Researcher: The target is the molybdopterin synthase sulfur carrier subunit from unclassified Euryarchaeota.

Target sequence: MRVTVRLMGPYKRAAGIDGDVALDVREPTLGGVLEALAERFPEAGRKLRRSRGKIDPAVWVVLNDAVLRGATPAHAVKDGDRIAFVPIVGGGLR

Starting minibinder: QPEPVNIKNNPRAVRMLARDILPLPEGPDEARQSIRFLEESARELPQLAEPFRAIARLIEEDLRAQ

Modelled complex:
């Protein structure tokens, strides 16, 4: 299944890309998206995942037009979904 | 409870989310960094720009109150 990801700020810089990136995702979840992202952009993936399988709480996950505060890797995604990782918390991007 | 919150054209929902994730900043540098990230995000996701700018204004007001 295929999704579109937008990386912003430090994650965009770590990946060295500008704009959206299409990813082929094996597992239809945010965990699957993060896995595909880390395979393609290892440094960006490391910055987005602070603990094993968990998303950095300093980041909002925007799925289409909705924020998933406290998003978990188990959250379902569909083919054609748009995911953005938005750095929100001013505690720095560690 | 990672529930989706639709923030498009919903400034009240944005304020609620901001209050959940924006404790008092640990200093003015941290507050300014957050404002910068939110303004950048507003430019990159124009369909959600209003919510992001609203959060940035809340942080700015909090910074001035210190």
């Amino acid at each position: 299944m295929r999704v579109t990801v937008r990386l912003m700020g430090p994650y965009k810089r770590a990946a060295g890309i500008d704009g959206d990136v299409a990813l082929d995702v094996r597992e239809p979840t945010l965990g699957g998206v993060l896995e595909a992202l880390a395979e393609r952009f290892p440094e960006a993936g490391r910055k987005l995942r602070r603990s094993r399988g968990k998303i950095d709480p300093a980041v909002w996950v925007v799925l289409n037009d909705a924020v998933l505060r406290g998003a978990t890797p188990a959250h379902a995604v569909k083919d054609g979904d748009r995911i953005a990782f938005v750095p929100i918390v001013g505690g720095g991007l560690r | 409870q990672p529930e989706p919150v639709n923030i498009k054209n919903n400034p009240r929902a944005v304020r609620m989310l901001a209050r959940d994730i924006l404790p008092l900043p640990e200093g003015p540098d941290e507050a300014r960094q957050s404002i910068r990230f939110l303004e950048e995000s507003a430019r990159e996701l124009p369909q959600l720009a209003e919510p992001f700018r609203a959060i940035a204004r809340l942080i700015e007001e909090d910074l001035r109150a210190q």

Modeller: Every structure and binding effect discussed here is a computational prediction, not a measurement.

Researcher: Binder E44 touches target M8, salt-bridges to K12 and hydrogen-bonds to R6 through its backbone. In the model, does E44->Y tighten or loosen the complex?

Modeller: It loosens the modelled complex, and no reliable pose emerges. Tyrosine probably cannot replace a negative charge beside the target's basic side chains.

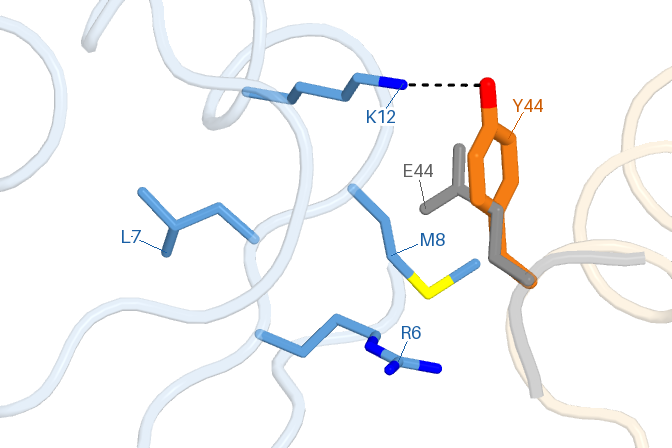
E44->Y, with the old side chain gray, the new one orange, and target R6, L7, M8 and K12 blue. These views use one predicted model apiece and draw its polar contacts as dashes; the discussion ignores those that don't recur across predictions.

Researcher: What's the verdict on Q1->Y, E3->R and E44->Q together? Besides E44's contacts, binder E3 grazes target V67, L68 and R69, while Q1 has no stable partner.

Modeller: Unfavourable, with weaker predicted binding and an uncertain pose. Removing E44's charge may again be responsible, though the other swaps could contribute.

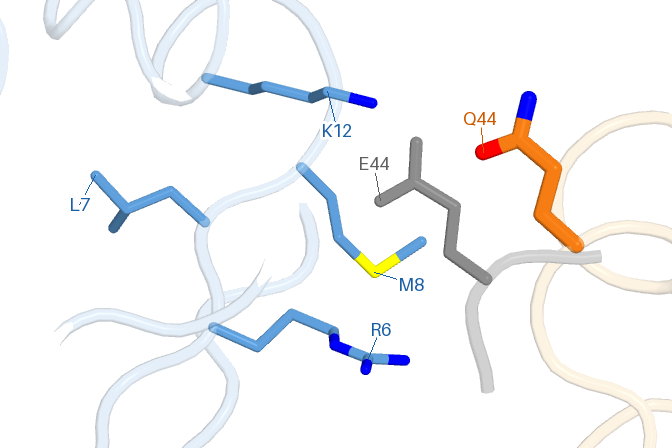
E44->Q with target R6, L7, M8 and K12.

Researcher: Binder loop residue L48 brushes target V62 and D65. Tell me what L48->A does to affinity.

Modeller: Predicted affinity is about the same, so the parent sequence stays. Alanine rests against target V62, while binder L38 loses target I88. Leucine's bulk seems dispensable at 48.

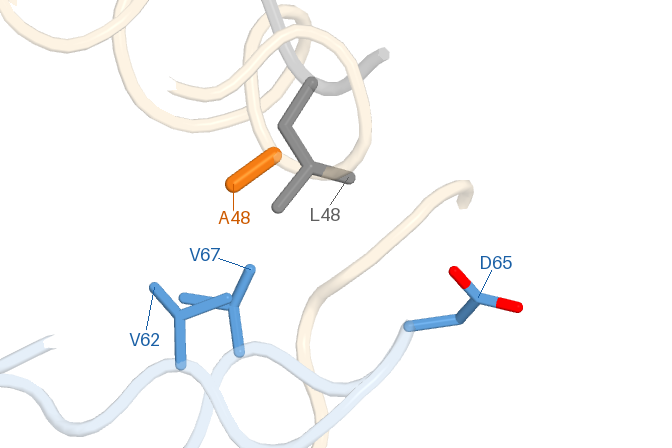
L48->A with target V62, D65 and V67.

Researcher: F37, in the binder's second helix, lies against target P87. Does F37->L tighten or loosen the complex?

Modeller: It tightens the modelled complex greatly and enters the parent sequence. Leucine touches both P87 and V89, suggesting that it fits this hydrophobic stretch better than a rigid ring. Binder V5 and M16 also gain contact with target R69, and binder Q33 with target G90, although L38 loses target I88.

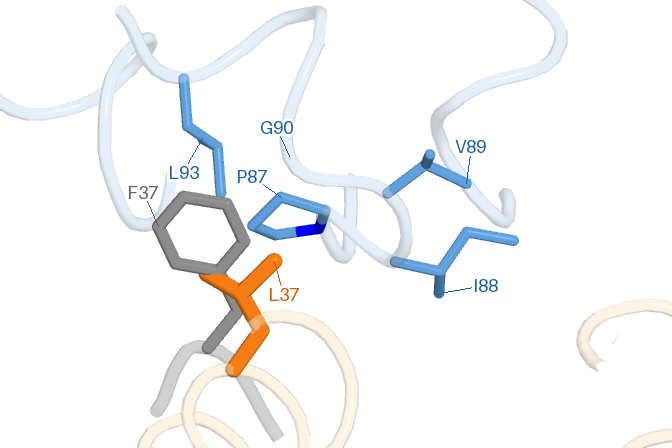
F37->L with target P87, I88, V89, G90 and L93.

Researcher: M16, in the binder's first helix, now leans on target R69. What's the verdict on M16->G?

Modeller: Unfavourable, with much weaker predicted binding. Glycine holds no lasting contact, and binder E44 loses a salt bridge to target R6. The swap probably removes support for R69 and makes the helix less stable.

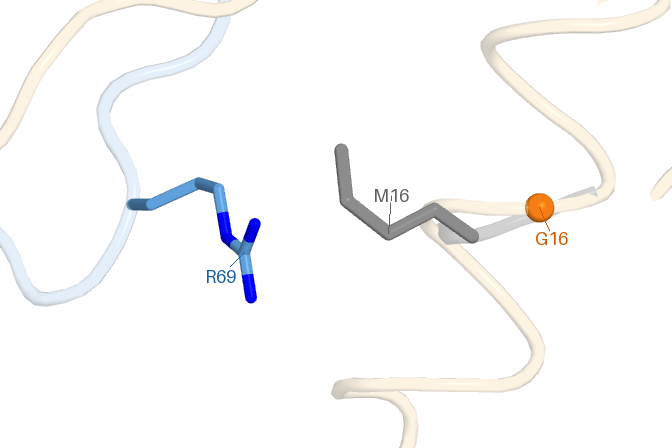
M16->G with target R69.

Researcher: In the same helix, D20 forms a salt bridge with target R69. Tell me what D20->E does to affinity.

Modeller: It lowers predicted affinity. Glutamate keeps the bridge and adds packing against R69, so the contacts don't explain the decline. A longer, more flexible side chain may cost more to hold in place.

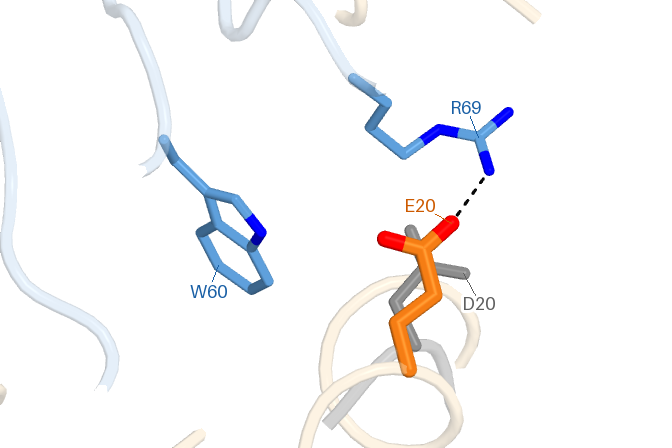
D20->E with target W60 and R69.

Researcher: Binder loop residue L45 nestles against target M8 and A84. Does L45->V tighten or loosen the complex?

Modeller: It loosens the modelled complex sharply, leaving the binder's placement uncertain. Valine is still hydrophobic, but it is shorter and branches nearer the backbone, so it may not reach this patch.

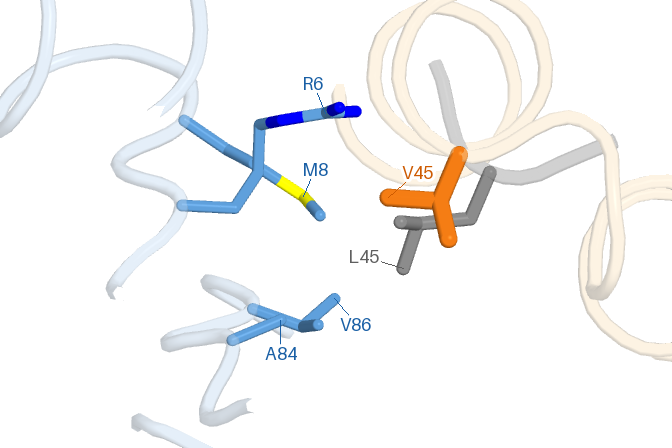
L45->V with target R6, M8, A84 and V86.

Researcher: L38, in the binder's second helix, only skims target W60. What's the verdict on L38->H?

Modeller: Strongly unfavourable for predicted binding. Histidine just reaches target I88, while binder Q33 loses target G90 and binder Q47 loses target D65. Leucine may support the helix's position in a way that a polar ring cannot.

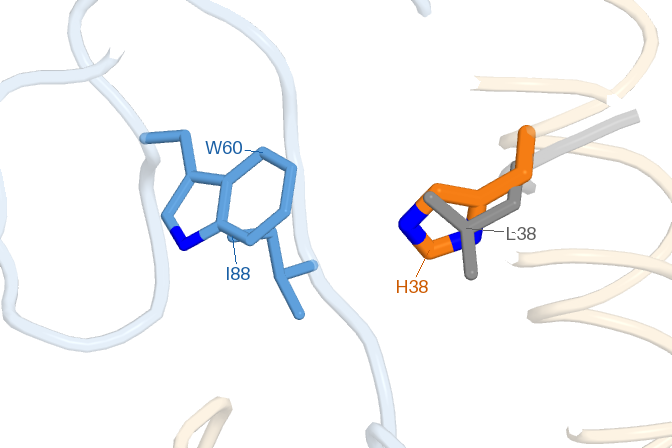
L38->H with target W60 and I88.

Researcher: Near the binder's N-terminus, P2 touches target G70. Tell me what P2->T does to affinity.

Modeller: It raises predicted affinity substantially and joins the parent sequence. Threonine contacts target L68, G70, A71 and H75, and hydrogen-bonds to the backbone of G70 and T72. Binder E3 gains backbone pairing and a salt bridge with target R69. Unlike proline, threonine offers a backbone NH and a hydroxyl, which probably help this segment settle along the target.

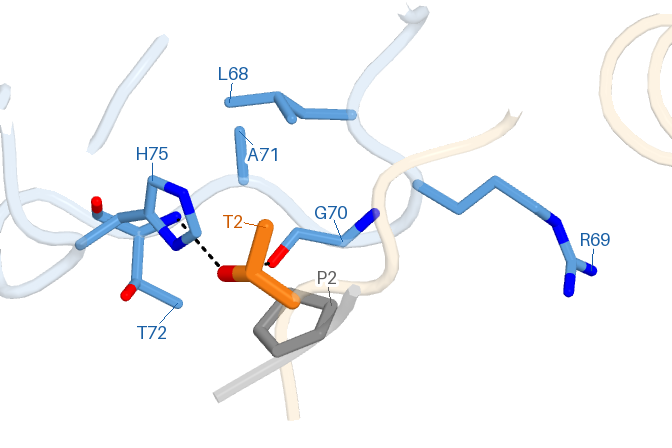
P2->T with target L68, R69, G70, A71, T72 and H75.

Researcher: The next design combines V5->L, S41->P and F52->D. Binder strand residue V5 pairs with target V67's backbone and touches R69. In the binder's helices, S41 grazes target M8, V86 and P87, and F52 meets target V86. Tighter or looser?

Modeller: Far looser in the prediction, with no dependable pose. Proline could disrupt the second helix, and aspartate could put charge against a hydrophobic surface, but no swap can be singled out.

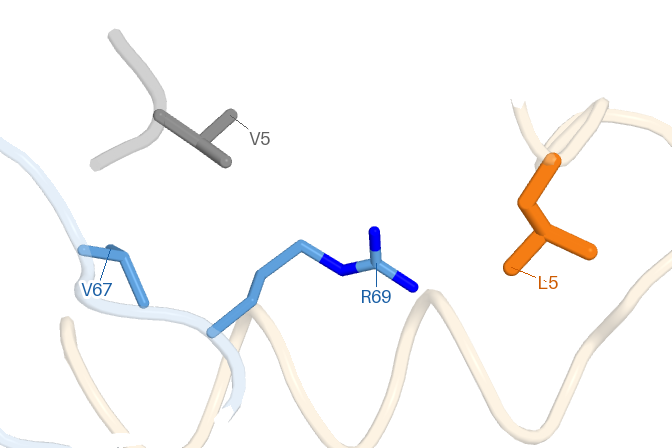
V5->L with target V67 and R69, the variant overlaid on the earlier design's pose.

Researcher: What's the verdict on E30->W, L37->I and L48->R? Binder E30, in the second helix, touches target V89 and G90, hydrogen-bonds to G91's backbone and salt-bridges to R94. Binder L37 covers target P87 through V89, and L48 meets target D65.

Modeller: Unfavourable: predicted binding is much weaker, and the pose is unresolved. Losing E30's charge or altering L37's fit might explain it, but the effects can't be separated.

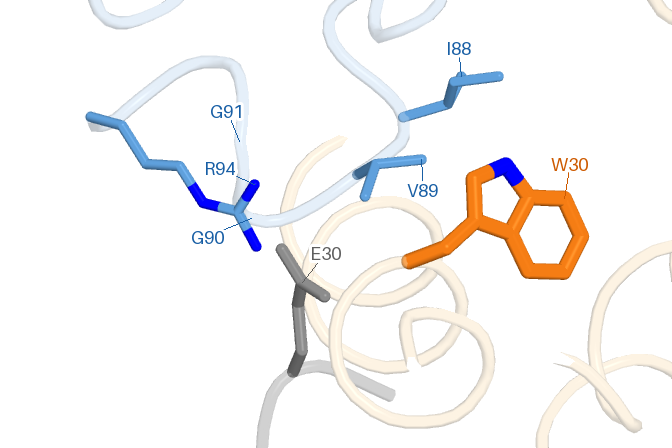
E30->W with target I88, V89, G90, G91 and R94, the variant overlaid on the earlier design's pose.

Researcher: S34, in the binder's second helix, hydrogen-bonds to the backbone of target I88. Tell me what S34->I does to affinity.

Modeller: It lowers computed affinity. Isoleucine lies against target I88 and V89, but the hydrogen bond is gone, and binder E30 loses target G90. The target's backbone seems better served here by a small hydroxyl side chain.

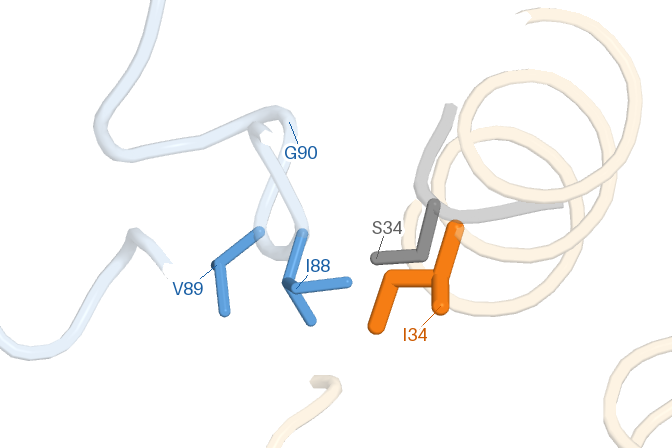
S34->I with target I88, V89 and G90.

Researcher: I21, in the binder's first helix, sits against target W60 and I88. Does I21->N tighten or loosen the complex?

Modeller: It loosens the modelled complex considerably. Asparagine merely brushes target R69, which loses its packing with binder M16 and its salt bridge with D20. A polar amide probably suits W60 and I88 poorly, unsettling nearby contacts too.

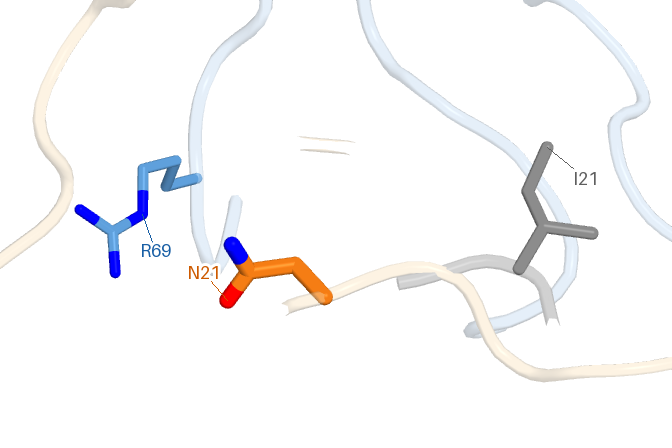
I21->N with target R69, the old binder overlaid on the new pose.

Researcher: What's the verdict on Q1->S, P25->A and D62->H? In the binder's loops, Q1 skims target R69 and G70, and P25 skims target V89. D62, in its third helix, has no regular target partner.

Modeller: Favourable: predicted binding improves, and all three enter the parent sequence. Their own contacts hardly change. Binder E3 gains packing against target R69, while E30 loses it against target V89 and G90. That neither clearly explains the gain nor credits any one swap.

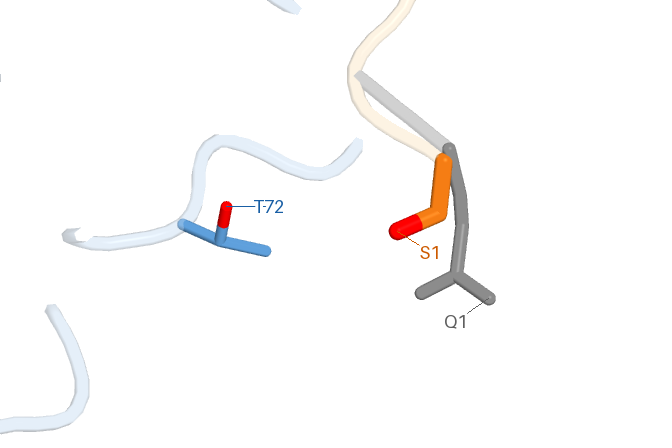
Q1->S with target T72.

Researcher: L24, in the binder's first helix, rests on target V89. Tell me what L24->H does to affinity.

Modeller: It lowers predicted affinity. Histidine scarcely reaches V89, and binder T2 loses its hydrogen bonds to the target backbone while gaining one to H75. V89 likely prefers a nonpolar neighbour.

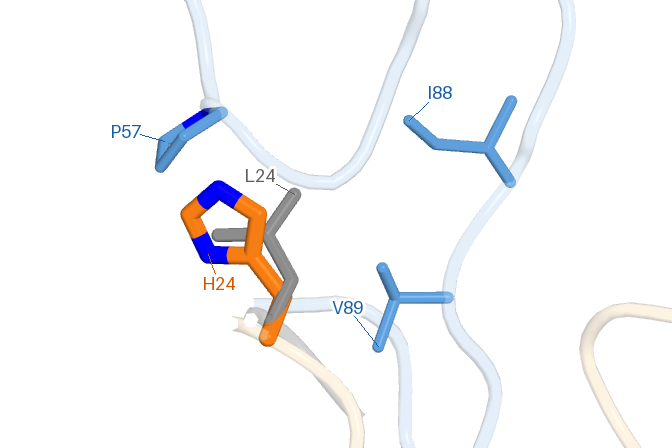
L24->H with target P57, I88 and V89.

Researcher: Binder strand residue P4 contacts target L68, while S41 still grazes target M8, V86 and P87, and L48 meets target D65. Do P4->K, S41->Y and L48->I together tighten or loosen the complex?

Modeller: They loosen the modelled complex greatly. Lysine touches target A66 and L68, tyrosine presses on M8, V86 and P87 and hydrogen-bonds to P87's backbone, and isoleucine brushes V62. However, binder L37 loses target P87, E44 its bridge to target R6, and Q47 its packing with target D65. Tyrosine may crowd its neighbours, though its effect isn't isolated.

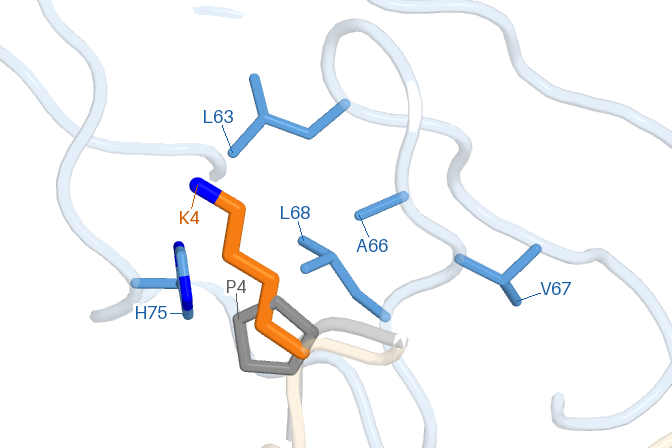
P4->K with target L63, A66, V67, L68 and H75.

Researcher: What's the verdict on S41->A alone, given that serine's light contact with target M8, V86 and P87?

Modeller: Neutral. Predicted binding is essentially unchanged, and the parent sequence keeps serine. Alanine grazes M8 and V86, while binder F52 loses V86. The hydroxyl appears unnecessary.

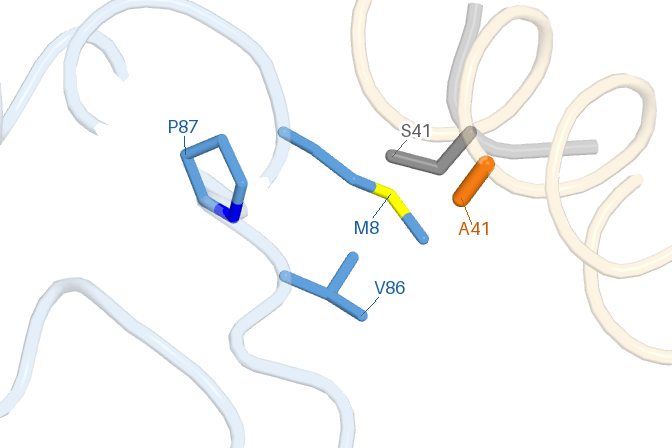
S41->A with target M8, V86 and P87.

Researcher: Which design is best overall?

Modeller: The one carrying Q1->S, P2->T, P25->A, F37->L and D62->H. It has a confidently modelled interface and far better predicted binding than the start.

Final sequence: STEPVNIKNNPRAVRMLARDILPLAEGPDEARQSIRLLEESARELPQLAEPFRAIARLIEEHLRAQ

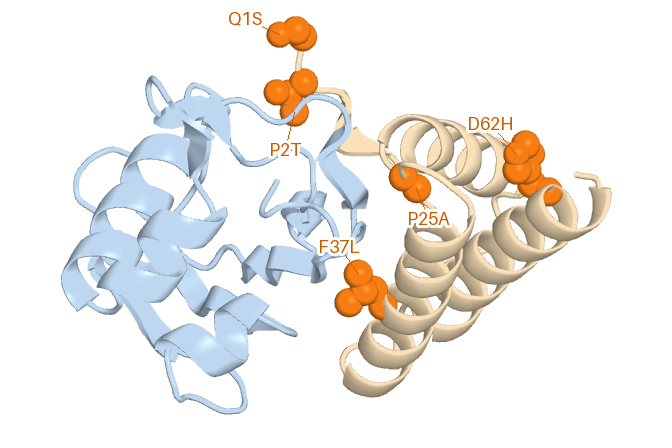
The final complex, with the target pale blue, the binder pale orange and side chains that differ from the start as orange spheres.

Researcher: What does this target want from a binder?

Modeller: The predictions favour threonine at binder position 2, bonding to the target's G70 to T72 loop, followed by a strand pairing with target V67 and R69. They favour well-fitted hydrophobic side chains: leucine at 37 against target P87 through V89, isoleucine at 21 against W60 and I88, leucine at 24 against V89, and leucine at 45 against M8. Binder L17, F52 and I55 also cover target W60, though none is tested alone.

Around the target's basic residues, they favour glutamate at binder position 44 for R6 and K12, and aspartate at 20 with methionine at 16 for R69. Serine at 34 suits the target's backbone, while 41 and 48 each tolerate alanine.

They disfavour removing the charge at 44, polar replacements at 21, 24 or 38, glycine at 16 and hydrophobic bulk at 34. Even conservative swaps, such as valine at 45 or glutamate at 20, weaken predicted binding, so side-chain length and shape appear to matter alongside chemistry.